# Exploring a nanobody interface with a WXG100 protein

The target, a WXG100 family type VII secretion target from a Chloroflexota bacterium (possibly one domain of it): MVSMPGLGDADACDRAAGDCDRAAQQLDGPIQSLSSVRGTVSSGWQGTAADSLGQSVQDRQKTLRQAQTDLRGAASSLRAAASQIRDAYRAQQQRQAQQRSSAALSH

The starting nanobody: QVQLQESGGGLVQAGGSLRLSCAASGNVSSILSMGWYRQAPGKEREFVAGILDGRTLYADSVKGRFTISRDNAKNTVYLQMNSLKPEDTAVYYCAATFRFSGERYWGQGTQVTVSS

Co-folded model of the target and the binder:
């Protein structure tokens, strides 16, 4: 049994890619909030405890930026998959049309 | 920005096998997906096989007979073609798609001729 992906599968991949891009964009707010927290900690506290908290905030911010990069990479992969699915679908349609045309012309 | 060099084409009897290779050079770190297309005389270029992140996709006409694979260390994609038929006769093109931009690059093509 063969299950050829169709245009619906390609459309679903494009929608999922859009979802990934939107999720990446939604992380902008939290990243900005952590920048504000980092600024408050560095200007309002002193000593080893303030330095440790500042570093922890920075580490969390780095984690969020990495998630954005990963989500945008996933979106790129989903769009490439959709493109290959559409190419495979076109190839199938071309051959089916050719087979029907040949059958009609042969009487 | 990326060059694709196909090799491995030739003349083969029906039922035979060939293995095509496509070596990528240049900006290879930007390549996301690779695939094979073919064009017979008087026909439009058609998809044969594709590979993306280890996942493979085949046109129905070649499924079960052809296998695409990729060696990332060598930046090379392969097409193992078994049980060849005269209808597989075509110029075979390698293609690569760039990450993020979606830009596609093509090789020069390699002729595959299957005699009956």

The site is a helical stretch of the target, roughly R72 to Q98, together with its N-terminal loop. Numbering is sequential along each chain, and residues belong to the nanobody unless marked as the target's.

Each candidate makes one or more swaps in the template, the best design so far. All structures and outcomes are computational predictions, not measurements.

## 1. L57Q and R104W

How would you describe the impact of L57Q with R104W on binding?

Result: Strongly negative, by prediction. In the template, L57 rests against target P5, Q84, I85 and A88, while R104 hydrogen-bonds to target S83 and forms a salt bridge with target D87. The candidate has no reliable pose. Losing either the hydrophobic side chain or the charge could be responsible.

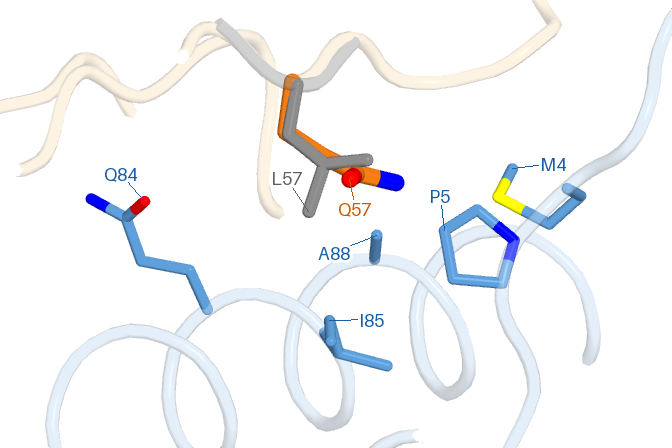
L57Q overlaid on the template's pose near target P5, I85 and A88, with the old side chain gray, the new one orange and target residues blue. Only one of the repeated predictions is pictured each time, with dashes for its possible hydrogen bonds; some don't hold up in repeat predictions, and the text doesn't count them.

## 2. L52K, L57F and Y58H

Are L52K, L57F and Y58H together likely to harm binding?

Result: Yes, predicted very harmful. L52 normally meets target A80 and A81, and Y58 grazes target M4. Lysine may suit those alanines poorly, but the candidate cannot be placed confidently and no swap is isolated.

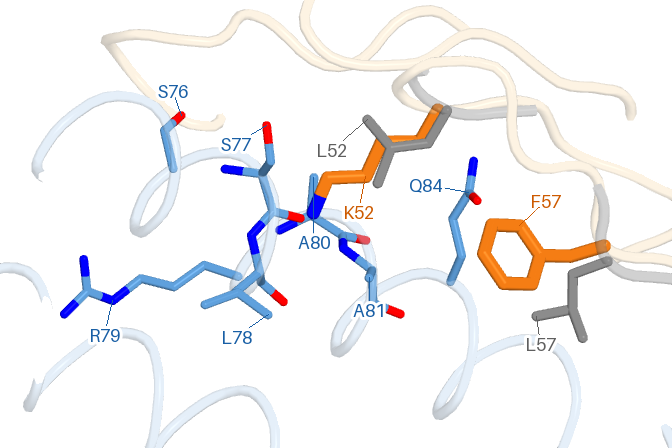
L52K and L57F on the template's pose, near target A80, A81 and Q84.

## 3. L52G and L57F

Is the L52G, L57F candidate predicted to be the better binder?

Result: No, predicted far worse, with no dependable pose. Glycine removes the side chain covering target A80 and A81, and phenylalanine may crowd the space L57 fills. Either could matter.

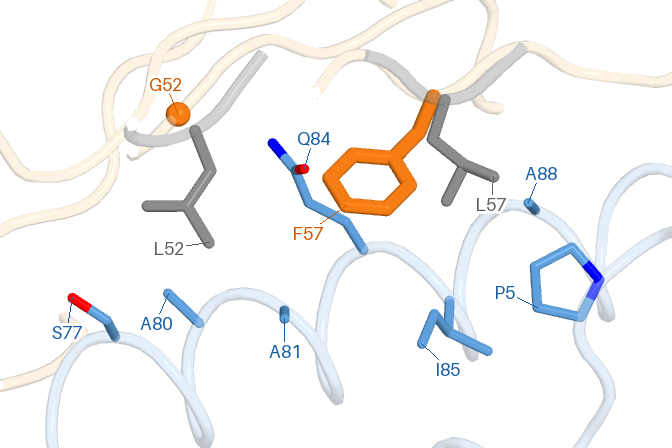
L52G and L57F on the template's pose, near target P5, A80, A81 and I85.

## 4. G50N, L52W and R104K

Quick check on G50N, L52W and R104K: gain, loss, or wash?

Result: A large predicted loss. Bulk is added at G50, which skims target Q84, and at L52. Lysine keeps the charge of R104 but changes its hydrogen-bonding geometry. Without a trustworthy pose, the cause stays open.

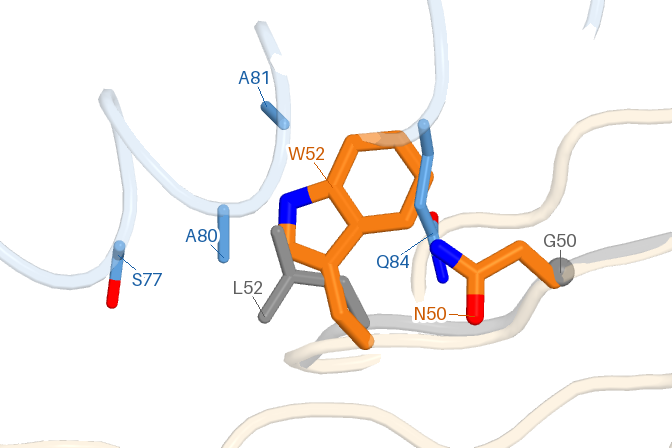
G50N and L52W on the template's pose, near target A80, A81 and Q84.

## 5. G50R

How would you describe the impact of G50R alone?

Result: Strongly negative, as computed, and no clear pose emerges. Glycine lies close to target Q84, so there is probably too little room for a long, charged side chain.

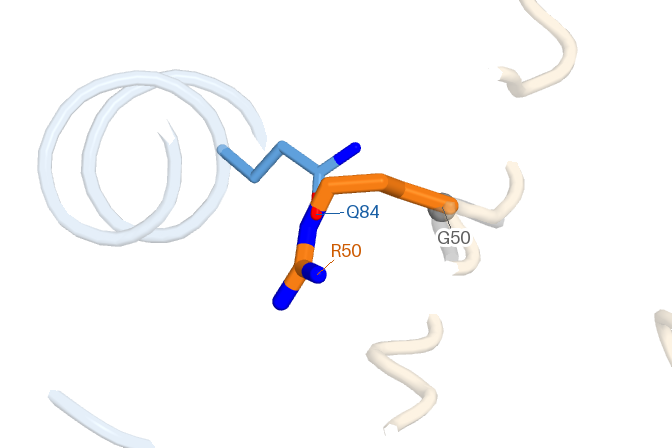
G50R on the template's pose, beside target Q84.

## 6. L32I, D53Q and E103K

Is combining L32I, D53Q and E103K likely to harm binding?

Result: No, predicted beneficial, and this becomes the template. Position 32 shifts its packing from target S76 to S77 while keeping target A80. Q53 hydrogen-bonds to target S77 as aspartate does, but without the charge. Position 103 makes no lasting contact either way. These modest changes do not reveal which swap helps.

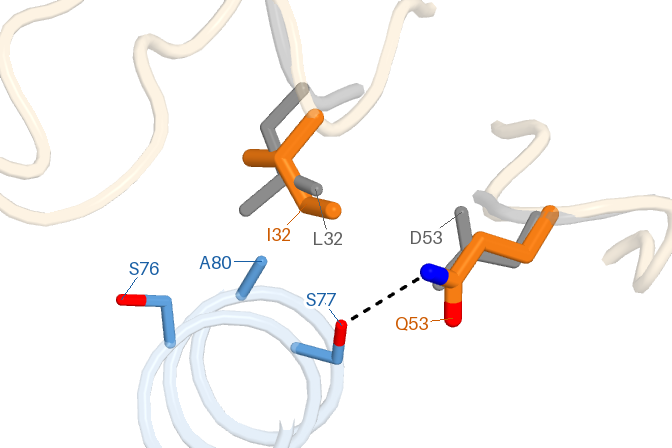
L32I and D53Q beside target S76, S77 and A80.

## 7. M34I

Is the M34I candidate predicted to be the better binder?

Result: No, predicted far worse, with an uncertain pose. M34 hydrogen-bonds to target Q84 through its backbone, which isoleucine shares, so the contact alone does not explain this. A branched side chain might disturb the local fold.

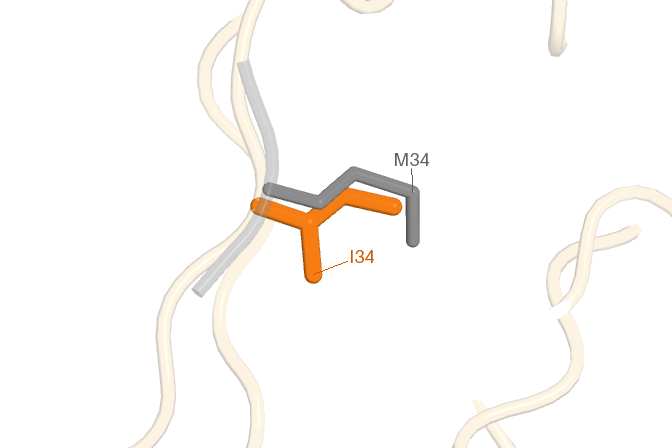
M34I, with no target residue near enough to be drawn.

## 8. R104T

R104T: gain, loss, or wash?

Result: A predicted loss. Short, neutral threonine gives up the hydrogen bond to target S83 and the salt bridge to target D87, probably the main cost. Elsewhere, S61 loses its hydrogen bond to target R95, and F100 its packing against target S76.

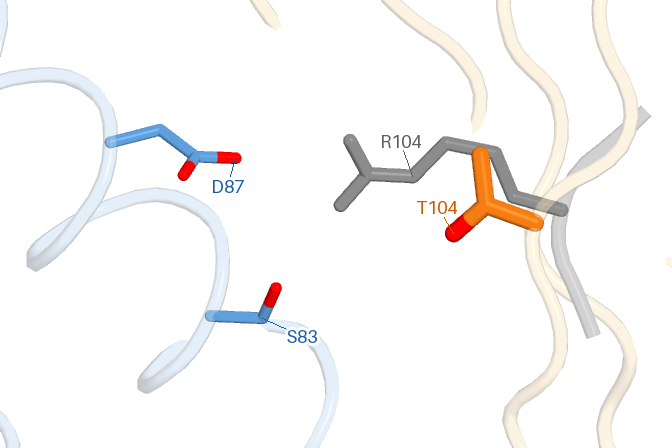
R104T beside target S83 and D87.

## 9. S33T and L57E

What impact would you expect from S33T with L57E?

Result: A strongly negative prediction, with no settled pose. S33 only brushes target A80 and Q84. Glutamate at 57 would bring charge to the nonpolar patch of target P5, I85 and A88, a plausible penalty, though S33T may contribute.

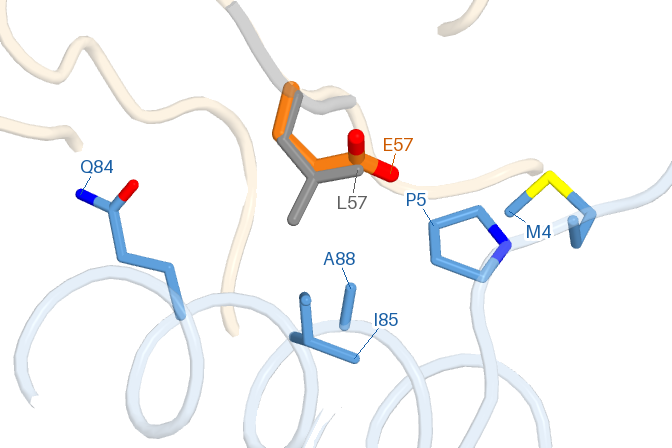
L57E on the template's pose, near target P5, I85 and A88.

## 10. I32L and R99F

Are I32L and R99F together likely to harm binding?

Result: Yes, predicted very harmful, and the pose is unreliable. I32 sits against target S77 and A80, while R99 lightly meets target G73, S76 and S77. The starting design tolerates L32, which casts suspicion on R99F without isolating it.

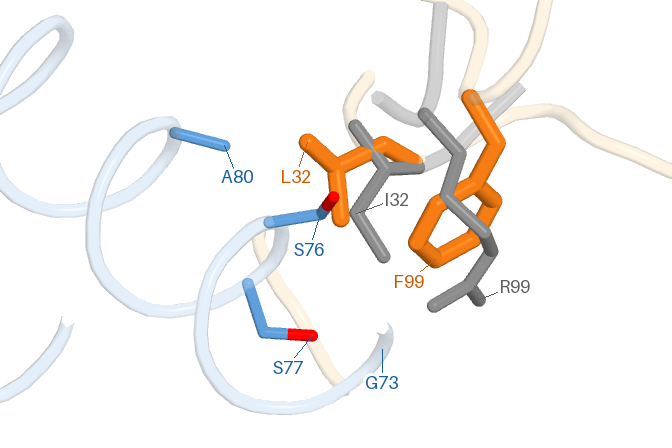
I32L and R99F on the template's pose, near target G73, S76, S77 and A80.

## 11. A59L

Is the A59L candidate predicted to be the better binder?

Result: Yes, predicted better, and the swap is carried forward. Alanine makes no consistent contact, whereas leucine reaches target A91, Q92 and R95, probably gaining hydrophobic contact with their carbon atoms. Nearby, D60 gains a backbone hydrogen bond to target Q92, although S61 stops packing against target R95.

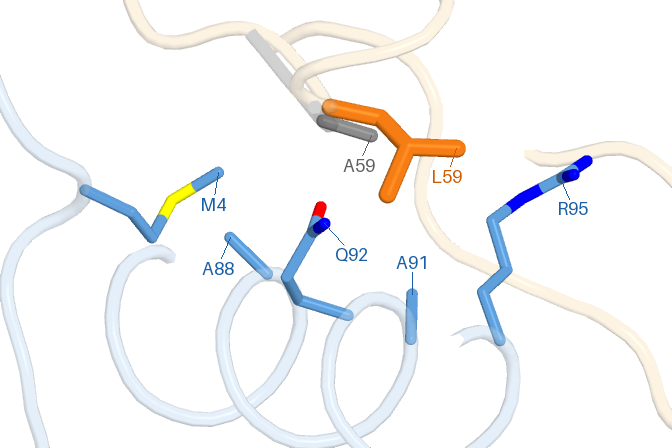
A59L beside target A91, Q92 and R95.

## 12. I32Q

Quick check on I32Q: gain, loss, or wash?

Result: A predicted wash, so the template stays. Packing against target S77 and A80 gives way to hydrogen bonds with target S76 and S77, and L52 loses its packing against target S77. The polar gains seem to offset the losses.

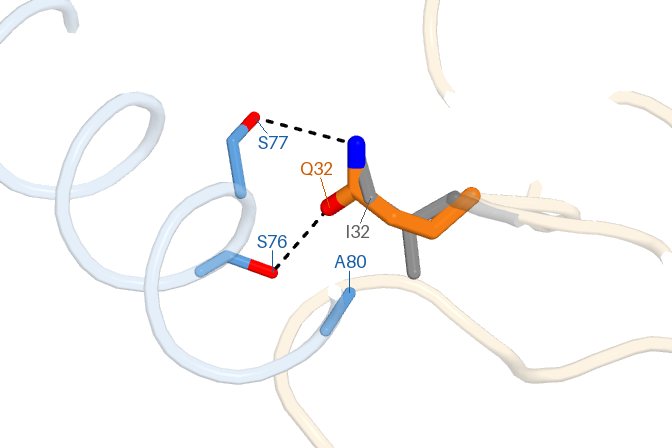
I32Q beside target S76, S77 and A80.

## 13. Q53P

How would you describe the impact of Q53P?

Result: Negative, as modelled. Proline's side chain cannot replace glutamine's hydrogen bond to target S77, which likely accounts for part of the decline. D60 also loses its backbone bond to target Q92, while F47 gains packing against target Q84.

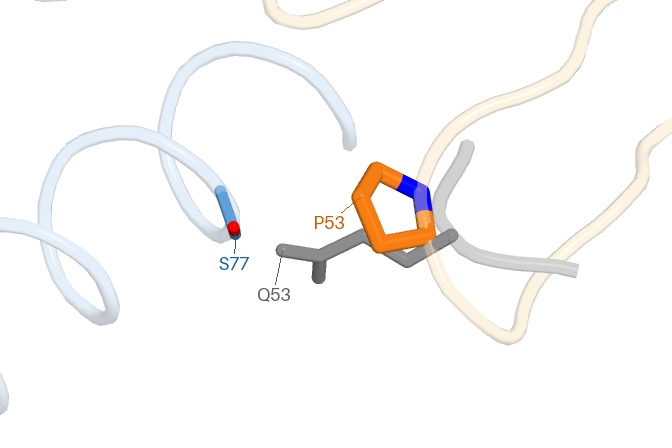
Q53P beside target S77.

## 14. I32Q and L52P

Is pairing I32Q with L52P likely to harm binding?

Result: No, predicted beneficial, and both swaps join the template. Q32 keeps isoleucine's packing, extends it to target S76, and hydrogen-bonds to target S76 and the backbone of target S77. Q53 also gains a bond to that backbone. Where L52 covers target S77, A80 and A81, proline meets only A81. L57 and L59 lose packing against target Q84 and Q92, respectively.

Since I32Q alone is neutral, the gain depends on L52P, by itself or in partnership. Compact, rigid proline may let the glutamines settle closer to the helix.

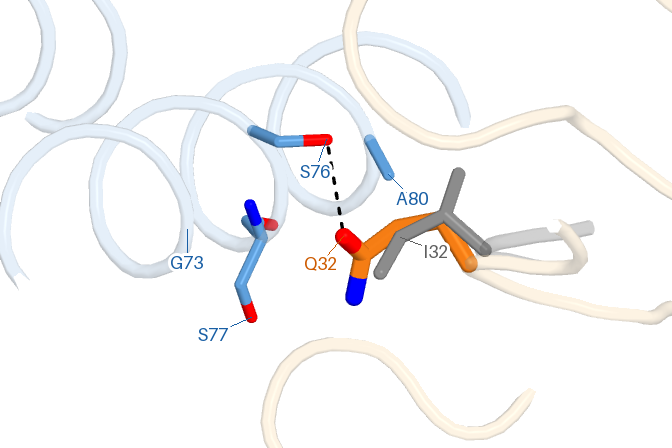
I32Q beside target G73, S76, S77 and A80.

## 15. P52T

Is the P52T candidate predicted to be the better binder?

Result: No, predicted far worse. Threonine trades packing against target A81 for a hydrogen bond to target Q84, which L57 also touches again. However, Q53 loses its bond to the backbone of target S77. The loop shape set by proline may matter more than the added contacts.

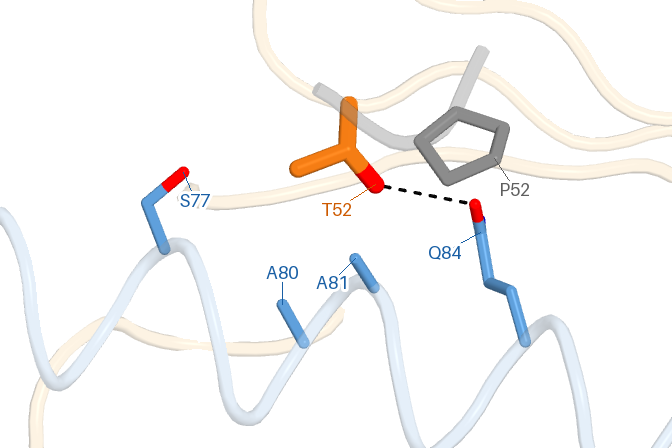
P52T beside target S77, A81 and Q84.

## 16. Q53W

Q53W: gain, loss, or wash?

Result: A large predicted loss. Tryptophan lies across target S77, L78 and A81 but forfeits glutamine's hydrogen bonds to target S77. Q32 gains a bond to that serine and L59 regains target Q92, apparently without compensating. Position 53 seems to need hydrogen bonding more than bulk.

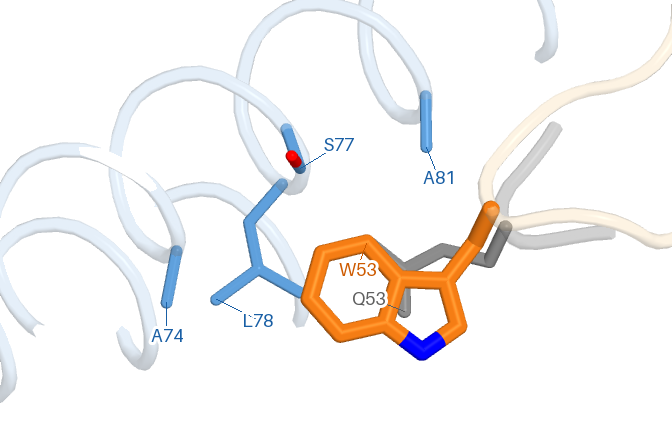
Q53W beside target S77, L78 and A81.

## What this target wants

The best design is candidate 14, predicted to bind far better than the start, with moderate confidence in its modelled interface. It carries L32Q, L52P, D53Q, A59L and E103K.

Its sequence: QVQLQESGGGLVQAGGSLRLSCAASGNVSSIQSMGWYRQAPGKEREFVAGIPQGRTLYLDSVKGRFTISRDNAKNTVYLQMNSLKPEDTAVYYCAATFRFSGKRYWGQGTQVTVSS

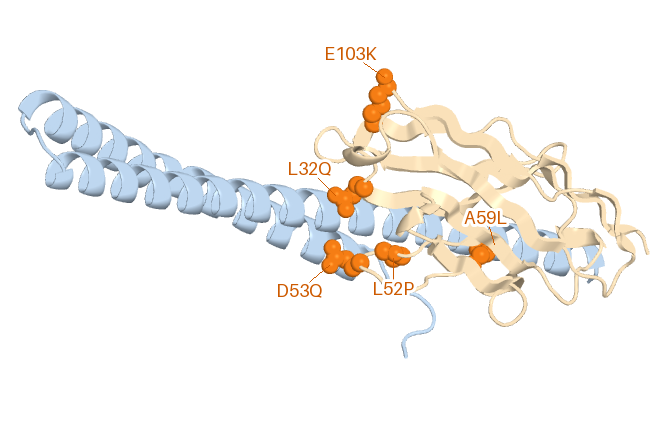
The final complex, with the target pale blue, the nanobody pale orange and side chains that differ from the start as orange spheres.

Around target S76 and S77, the predictions favor neutral hydrogen-bonding side chains, Q32 and Q53, supported by a compact P52. Farther along, they favor aliphatic packing: L57 against target P5, I85 and A88, and L59 against target A91 and R95. They also favor keeping R104, whose reach and charge suit target S83 and D87.

F100 against target R72 and S76, and Y37 and F47 around target D87, also carry the modelled interface, though no candidate varies them.

The predictions argue against arginine at G50, isoleucine at M34, threonine at 52 or 104, and proline or tryptophan at 53. Every candidate replacing L57 also fares far worse, but always alongside other swaps, so the case for leucine there is less direct.